A phenylalanine sits on a loop of the target, flanked by strands, and the starting nanobody gathers framework and CDR side chains around its ring. The target is a transcriptional coactivator p15/PC4 family protein from Asticcacaulis, possibly just one domain of it.

Target sequence: MSDLPLPIGHVTKNATEEIRVALQEYKGLKLADIRVYGRFSAAKTFAPTAKGISFNPALLPELITLLQAAEAEARKRGLMGGGDA

Starting nanobody: QVQLQESGGGLVQAGGSLRLSCTTSGLTLDKYILSWFRQAPGEEREFVGAILDFPSFADYADSVKGRFTISRDNAKNTFYLQMNSLKTEDTAVYYCAAIKYSRYRSGREPDYWGQGTQVTVSS

Backbone model:
């Protein structure tokens, strides 16, 4: 199971953009990629934009911890709930 | 100074295959989102597919997914549309197009277009 790229999933950012998470390969390097994808022309497809990061997948545990901490702090401060607050 | 020119169009019978070429000058292929569009008479131009080298990306319109494949040959400054299992509904003028990835943002149209090549699929 070394077929890259491997899409993991996406979340809707707005009407024309998604944030996508994937595992990628570039010049032999295995990468995690988090990136804004935007509607391409008038098509139904979303193409990658330059707004994103690619990084060593070994960093994922630390990044996940930080994202969980950010979520907790956002909830504490009432920032999560455009619809929930 | 960027130029794109399609070739390889023609008449082909249903179930057949055809490969279109887009010969380019003035661009570095792996730095561009490389795409194909098509337009049948009386219809709006529709997306066929697009690829990018990094981040690795390929997507196709539902109507052609599994039958059409885009590839590139950097040494020849050429990218291709391989069309298999052709249907009469694939009859259209096919255009290649490109946009430099570093300038791409949501909703932006490709900056560079070829002149189009006719593909006619007979039953």
């Amino acid at each position: 199971m070394s077929d890259l790229p491997l899409p993991i999933g996406h979340v809707t950012k707005n009407a024309t953009e998604e944030i996508r998470v994937a595992l990628q390969e570039y010049k032999g390097l295995k990468l995690a990629d988090i990136r804004v994808y935007g509607r391409f022309s008038a098509a139904k497809t979303f193409a990658p934009t330059a707004k994103g990061i690619s990084f060593n997948p070994a960093l994922l545990p630390e990044l996940i911890t930080l994202l969980q901490a950010a979520e907790a702090e956002a909830r504490k401060r009432g920032l999560m709930g455009g619809g929930d607050a | 100074q960027v130029q794109l020119q399609e070739s390889g169009g023609g008449l082909v019978q249903a179930g057949g295959s055809l490969r279109l070429s887009c010969t380019t000058s003035g661009l570095t292929l792996d730095k561009y989102i490389l795409s194909w569009f098509r337009q049948a008479p009386g219809e709006e131009r529709e997306f066929v597919g697009a690829i990018l080298d990094f981040p690795s990306f390929a997507d196709y319109a539902d109507s052609v997914k599994g039958r059409f494949t885009i590839s590139r040959d950097n040494a020849k400054n050429t990218f291709y549309l391989q069309m298999n299992s052709l249907k009469t509904e694939d009859t259209a003028v096919y255009y290649c197009a490109a946009i430099k990835y570093s300038r791409y943002r949501s909703g932006r149209e490709p900056d560079y277009w070829g002149q189009g090549t006719q593909v006619t699929v007979s039953s």

That ring is the target's Phe40. Numbering runs sequentially along each chain, with no antibody scheme, and every substitution is in the binder. All structures and effects on binding are presumably reasonable guesses from computation, and none has been measured. Each design is built on the current lead, initially the starting nanobody, and compared with it.

Problem: Is Ala50 to Thr with Phe57 to Tyr an upgrade?

Solution: No, a predicted downgrade. In CDR2, Ala50 grazes the target's Phe40, while Phe57 lies against its Tyr37, Phe46, Ala47 and Pro48. Both substitutions add bulk and a hydroxyl to largely nonpolar surroundings, which may fit poorly, but the new complex is too uncertain to tell.

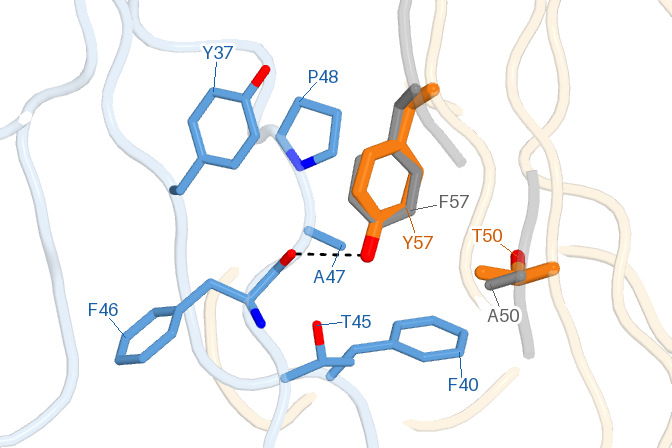
Phe57 to Tyr and Ala50 to Thr near the target's Tyr37, Phe40 and Phe46, with old side chains gray, new ones orange and target residues blue. Only one of the repeated predictions is pictured each time, with dashes for its possible hydrogen bonds; the description keeps to bonds found in a majority of the models.

Problem: Should Ser106 to Asp be avoided?

Solution: Yes, predicted binding drops. Ser106 in CDR3 hydrogen-bonds to the target's Thr16 and the backbone of its Arg39, and rests against its Glu17 and Gly38. Aspartate has no dependable placement, perhaps because it cannot donate hydrogen bonds as serine does and brings negative charge near Glu17.

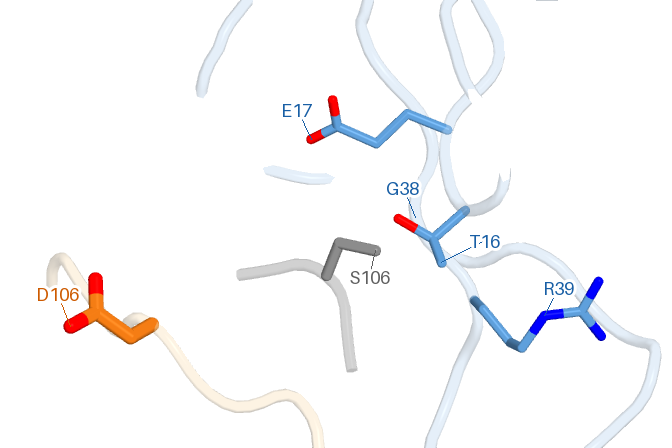
Ser106 to Asp, overlaid on the earlier pose, beside the target's Thr16, Glu17, Gly38 and Arg39.

Problem: Will the target be bound less tightly after Ser56 to Arg and Tyr101 to Leu?

Solution: No, more tightly, by prediction. Arg56 in CDR2 keeps serine's contact with the target's Pro5 and its backbone hydrogen bond to the target's Gln24. Leu101 in CDR3 still touches the target's Thr49 and Ala50, but gives up tyrosine's hydrogen bonds to their backbone and to Arg35, along with the Pro48 contact. These contacts do not explain the gain. This design becomes the current lead.

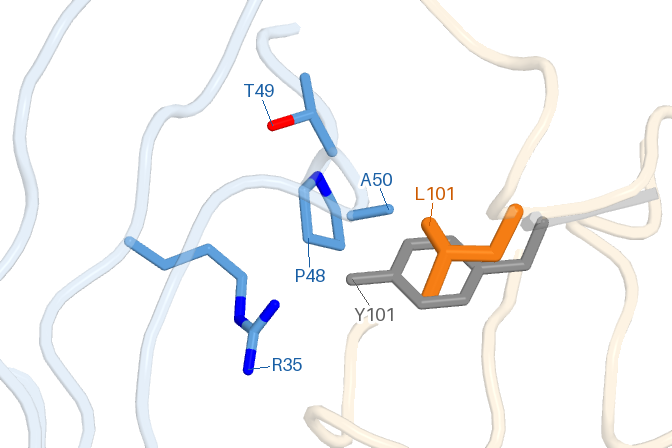
Tyr101 to Leu beside the target's Arg35, Pro48, Thr49 and Ala50.

Problem: Is Arg56 to Ser with Ser106 to Ala an upgrade?

Solution: No, a large predicted downgrade, with no reliable docking. Position 56 returns to its original side chain beside the target's Pro5, and position 106 loses the hydroxyl that can bond to the target's Thr16. This pair alone cannot tell us which matters more.

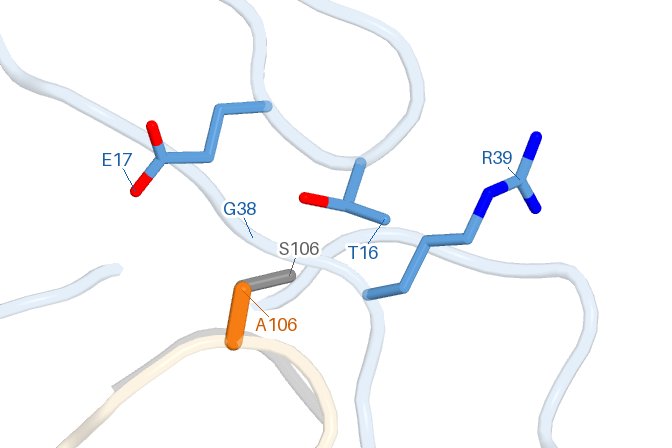
Ser106 to Ala beside the target's Thr16, Glu17, Gly38 and Arg39.

Problem: Should Ser106 to Asp with Arg108 to Tyr be avoided?

Solution: Yes, modelled binding falls. Arg108 in CDR3 only brushes the target's Ser41, whereas tyrosine reaches its Phe40, Ala47 and Thr49 and hydrogen-bonds to the backbone of Pro48 and Thr49. However, Asp106 holds none of serine's contacts, and the binder's Ile33 and Ser35 leave Phe40 as its Ile99 moves in. New contacts can come at the expense of old ones.

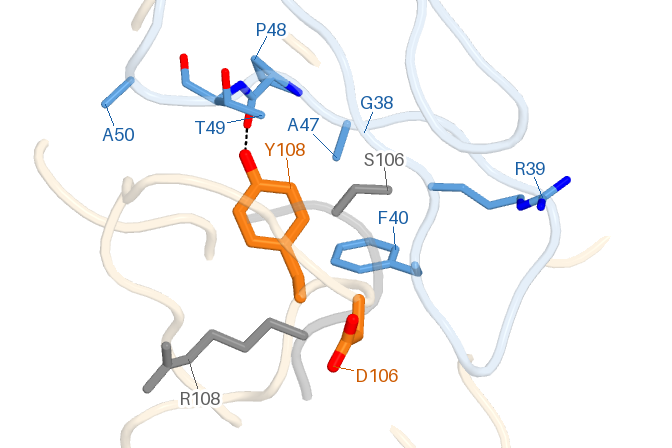
Arg108 to Tyr and Ser106 to Asp near the target's Arg39, Phe40, Pro48 and Thr49.

Problem: Will the target be bound less tightly after Ile33 to Thr, Arg56 to Phe and Ile99 to Val?

Solution: Yes, far less tightly in the prediction, and the arrangement is uncertain. Ile33 in CDR1 leans on the target's Phe40 and Ile99 in CDR3 skims it, so shrinking both may loosen the ring's nonpolar enclosure. Phe56 also replaces a flexible, charged side chain near the target's Pro5 and Gln24, so the cause stays open.

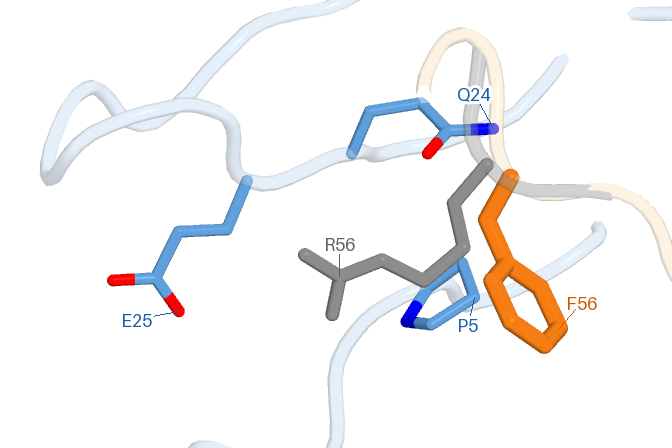
Arg56 to Phe beside the target's Pro5, Gln24 and Glu25.

Problem: Is Phe54 to Gly with Pro110 to Gln an upgrade?

Solution: No, a steep computed downgrade. Phe54 in CDR2 covers the target's Gln24, Tyr26, Leu31 and Ser54, and glycine has no side chain to do so. Pro110 in CDR3 hardly meets the target's Phe40 but may stiffen its own loop. With no trustworthy complex, either loss could be responsible.

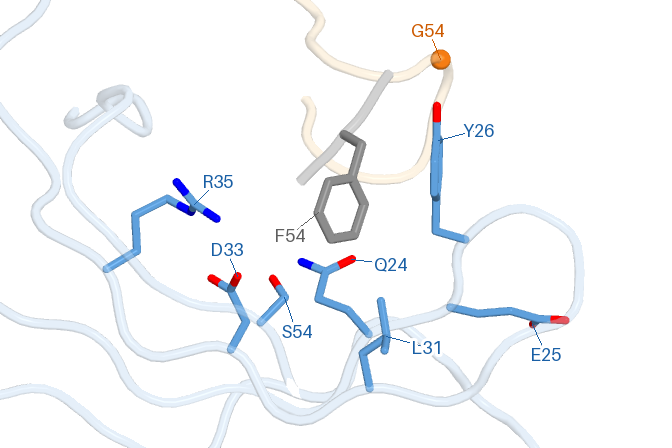
Phe54 to Gly, overlaid on the earlier pose, beside the target's Gln24, Tyr26, Leu31 and Ser54.

Problem: Should Pro110 to Tyr be avoided?

Solution: Yes, predicted binding drops sharply, and the binder finds no convincing position. Proline's faint contact with the target's Phe40 seems too small to explain this. Since the design with glutamine here also fares badly, proline's restraint on the CDR3 backbone may be what counts.

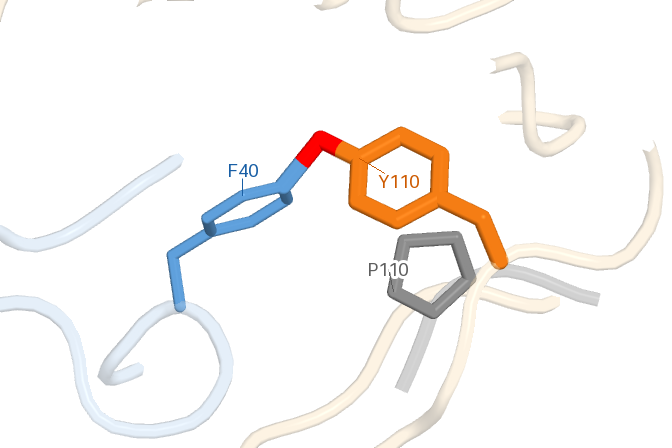
Pro110 to Tyr beside the target's Phe40.

Problem: Will the target be bound less tightly after Ser106 to Ala alone?

Solution: Yes, less tightly, as modelled. Alanine keeps only the contact with the target's Gly38, losing Glu17 and the hydrogen bonds to Thr16 and Arg39. The drop is milder than when Arg56 to Ser accompanies it, which suggests that Arg56 contributes something.

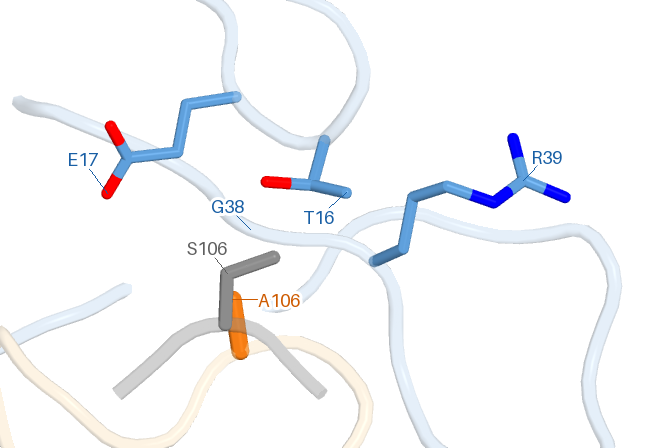
Ser106 to Ala near the target's Thr16, Glu17, Gly38 and Arg39.

Problem: Is the combination of Ser35 to Leu, Leu52 to Val and Gly107 to Thr an upgrade?

Solution: No, a predicted downgrade. Leu35 in CDR1 stays on the target's Phe40, and Val52 in CDR2 on its Pro48. Thr107 in CDR3 keeps glycine's backbone pairing with the target's Arg39, adds a hydrogen bond there and presses on Arg39 and Phe40. Despite some gains elsewhere, the binder's Ile33 and Phe37 lose Phe40, so extra bulk may be disturbing the ring's seat.

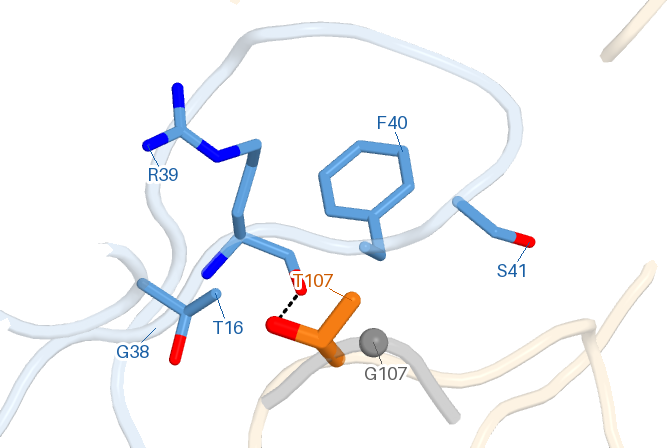
Gly107 to Thr beside the target's Gly38, Arg39, Phe40 and Ser41.

Problem: Should Ser106 to Gln be avoided?

Solution: Yes, computed binding weakens. Glutamine merely skims the target's Arg39 and reproduces none of serine's hydrogen bonds. The binder's Ser35, Phe37 and Phe47 also lose the target's Phe40, Ser41 and Thr45, respectively, although its Ile99 gains Phe40. Like aspartate, glutamine may be too large for this spot.

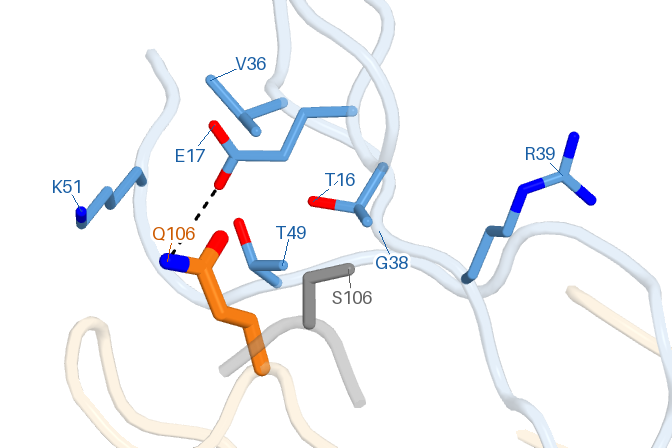
Ser106 to Gln near the target's Thr16, Glu17, Gly38 and Arg39.

Problem: Will the target be bound less tightly after Ile33 to Val and Leu101 to Trp?

Solution: Yes, much less tightly, we predict. Valine trims a side chain touching the target's Phe40, while tryptophan puts a broad double ring where leucine meets its Thr49 and Ala50. A gap or crowding is plausible, but the structure is too doubtful to show either.

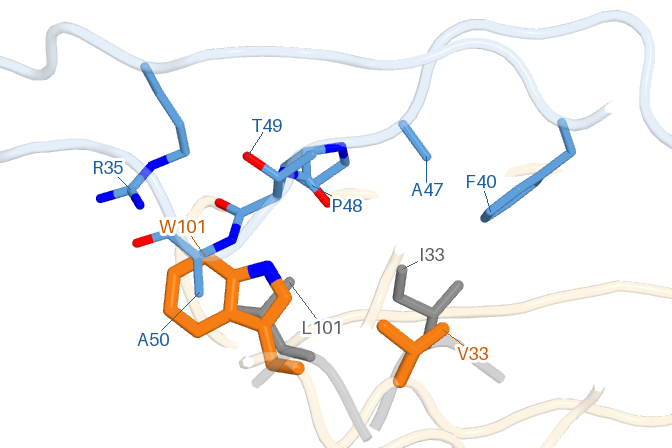
Leu101 to Trp and Ile33 to Val near the target's Phe40, Thr49 and Ala50.

Problem: Is the combination of Phe54 to Tyr, Ser106 to Ala and Arg108 to Thr an upgrade?

Solution: Yes, a predicted upgrade. Tyr54 retains phenylalanine's contacts and adds a hydrogen bond to the target's Ser54. Thr108 pairs backbone to backbone with the target's Ser41, which arginine only brushed, and the binder's Pro110 settles against Phe40. Ala106 lacks serine's hydrogen bonds but fits against the target's Thr16, Glu17 and Gly38. Because alanine alone is unfavorable, the gain presumably depends on one or both of its companions. All three pass into the current lead.

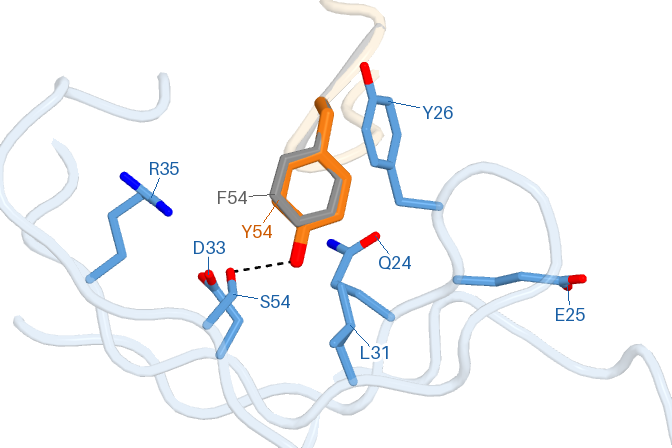
Phe54 to Tyr beside the target's Gln24, Tyr26, Leu31 and Ser54.

Problem: Should Ile99 to Trp be avoided?

Solution: Yes, expected binding falls steeply. Tryptophan turns a glancing contact with the target's Phe40 into a full one, and the binder's Ala50 also meets the ring. But the binder's Ile33, Ser35 and Phe37 all lose it. The large side chain apparently displaces Phe40 from its usual partners.

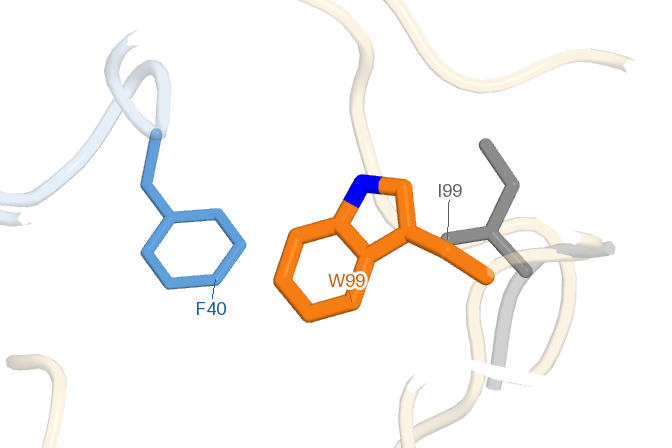
Ile99 to Trp beside the target's Phe40.

Problem: Will the target be bound less tightly after Tyr54 to Asp and Tyr104 to Phe?

Solution: Yes, far less tightly by prediction, with no credible placement. Aspartate swaps the ring covering the target's Tyr26 and Leu31 for a short, charged group. In CDR3, Phe104 lacks the hydroxyl through which tyrosine can bond to the backbone of the target's Gly38, Arg39 and Phe40. Either could be costly.

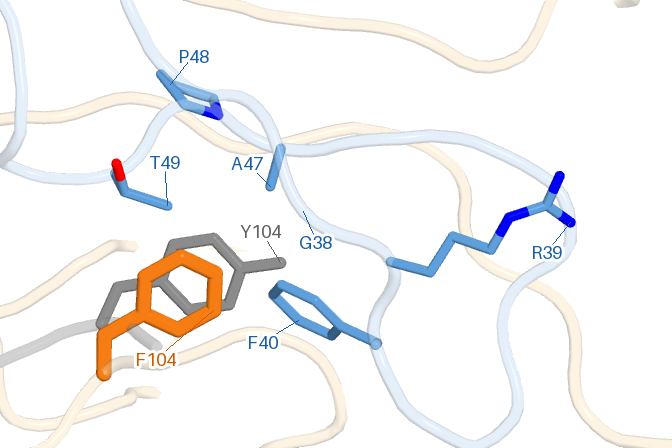
Tyr104 to Phe beside the target's Gly38, Arg39, Phe40 and Pro48.

Problem: Is the combination of Tyr54 to Phe, Arg56 to Tyr and Leu101 to Ile an upgrade?

Solution: No, a major predicted downgrade. The substitutions remove the hydroxyl that reaches the target's Ser54, put a ring near its Pro5 and move a branch point beside its Thr49 and Ala50. The geometry is unresolved and no substitution is isolated, though both designs with an aromatic residue at 56 fare badly.

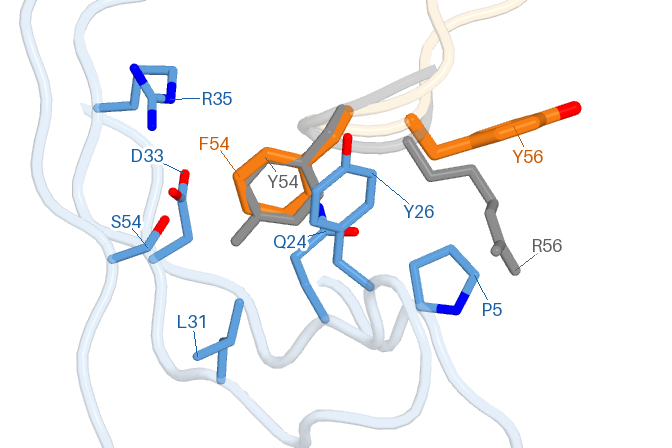
Tyr54 to Phe and Arg56 to Tyr near the target's Pro5, Gln24, Tyr26 and Ser54.

Problem: Should Tyr104 to Phe, on its own, be avoided?

Solution: No, it boosts predicted binding. The hydrogen bonds to the target's backbone vanish, but the ring stays against its Phe40, Ala47, Pro48 and Thr49 and now lies on Gly38. The binder's Glu109 also gains contact with the target's Ser41. Perhaps those bonds do not repay the cost of taking a hydroxyl out of water. This points to Asp54 as the trouble in the earlier pair, and Phe104 joins the current lead.

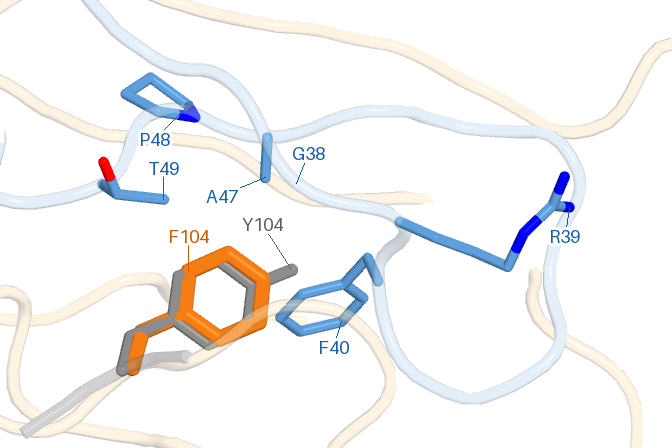
Tyr104 to Phe among the target's Gly38, Phe40, Ala47, Pro48 and Thr49.

Problem: Will the target be bound less tightly after Asp53 to Arg and Phe57 to Asp?

Solution: Yes, much less tightly in the model, which yields no firm arrangement. Position 53 in CDR2 reverses its charge where it scarcely reaches the target's Tyr26. Position 57 trades a ring for a carboxylate against the target's Tyr37, Phe46, Ala47 and Pro48. That seems the likelier cost, though it is not tested separately.

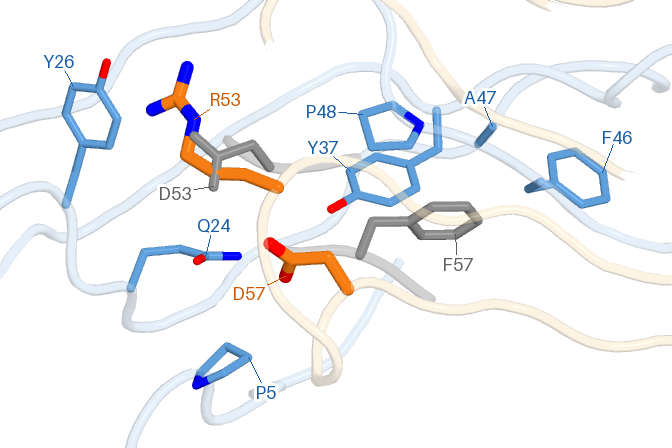
Phe57 to Asp and Asp53 to Arg, overlaid on the earlier pose, near the target's Tyr26, Tyr37, Phe46 and Pro48.

Problem: Is Leu101 to Tyr an upgrade?

Solution: No, a computed downgrade. Tyrosine regains the target's Pro48 and hydrogen-bonds to its Arg35 and the backbone of Thr49, but the binder's Phe57 loses the target's Tyr37. The larger ring may shift the neighboring fit. Here leucine is preferred in a direct comparison, despite making no hydrogen bonds.

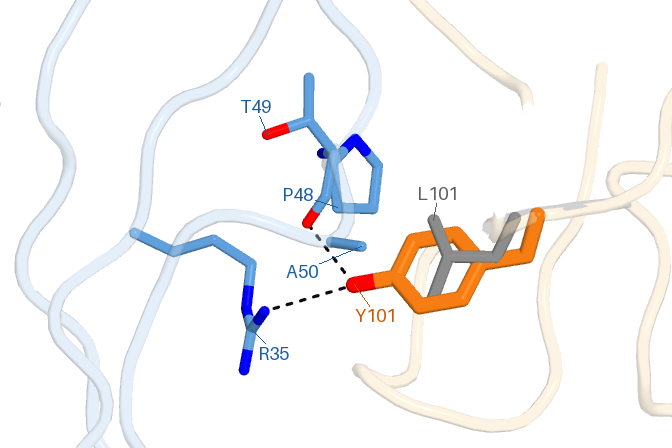
Leu101 to Tyr near the target's Arg35, Pro48, Thr49 and Ala50.

The best design overall carries Tyr54, Arg56, Leu101, Phe104, Ala106 and Thr108. It is predicted to bind far better than the starting nanobody, with a confidently modelled interface.

Final sequence: QVQLQESGGGLVQAGGSLRLSCTTSGLTLDKYILSWFRQAPGEEREFVGAILDYPRFADYADSVKGRFTISRDNAKNTFYLQMNSLKTEDTAVYYCAAIKLSRFRAGTEPDYWGQGTQVTVSS

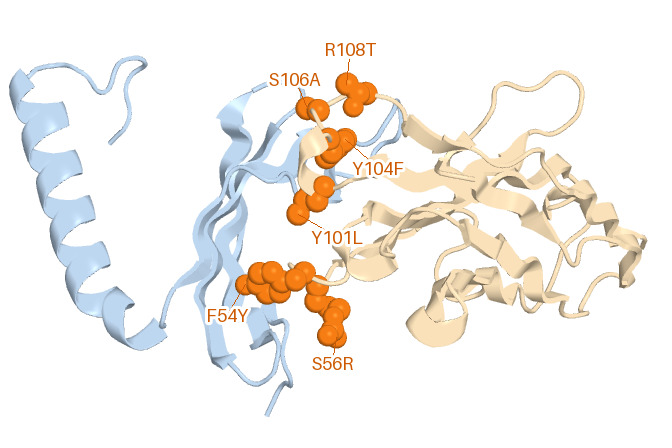
The final complex, with the target pale blue, the binder pale orange and side chains that differ from the start as orange spheres.

What does this target want from a binder? The predictions favor an undisturbed seat for its Phe40, formed by the binder's Ile33, Ser35, Phe37, Phe47, Phe104 and Pro110. They favor binder rings on two other patches: Tyr54 over the target's Tyr26 and Leu31, and Phe57 against its Tyr37 and Phe46. Leucine at 101 and phenylalanine at 104 each outperform tyrosine, even though hydrogen bonds are lost.

The favored design also pairs the backbone of its Gly107 and Thr108 with the target's Arg39 and Ser41, and bonds its Asp59 and Glu109 to the target's Thr45 and Ser41. Position 106 appears to need a small residue, with alanine coming out ahead only alongside Tyr54 and Thr108. Arginine seems useful at 56, for reasons its contacts do not reveal.

The predictions discourage tryptophan at 99, aspartate or glutamine at 106 and replacing Pro110. Less certainly, since these come with other substitutions, they discourage shrinking Ile33, placing a ring at 56 and removing the rings at 54 or 57. Above all, they favor keeping the existing fit over adding contacts that displace it.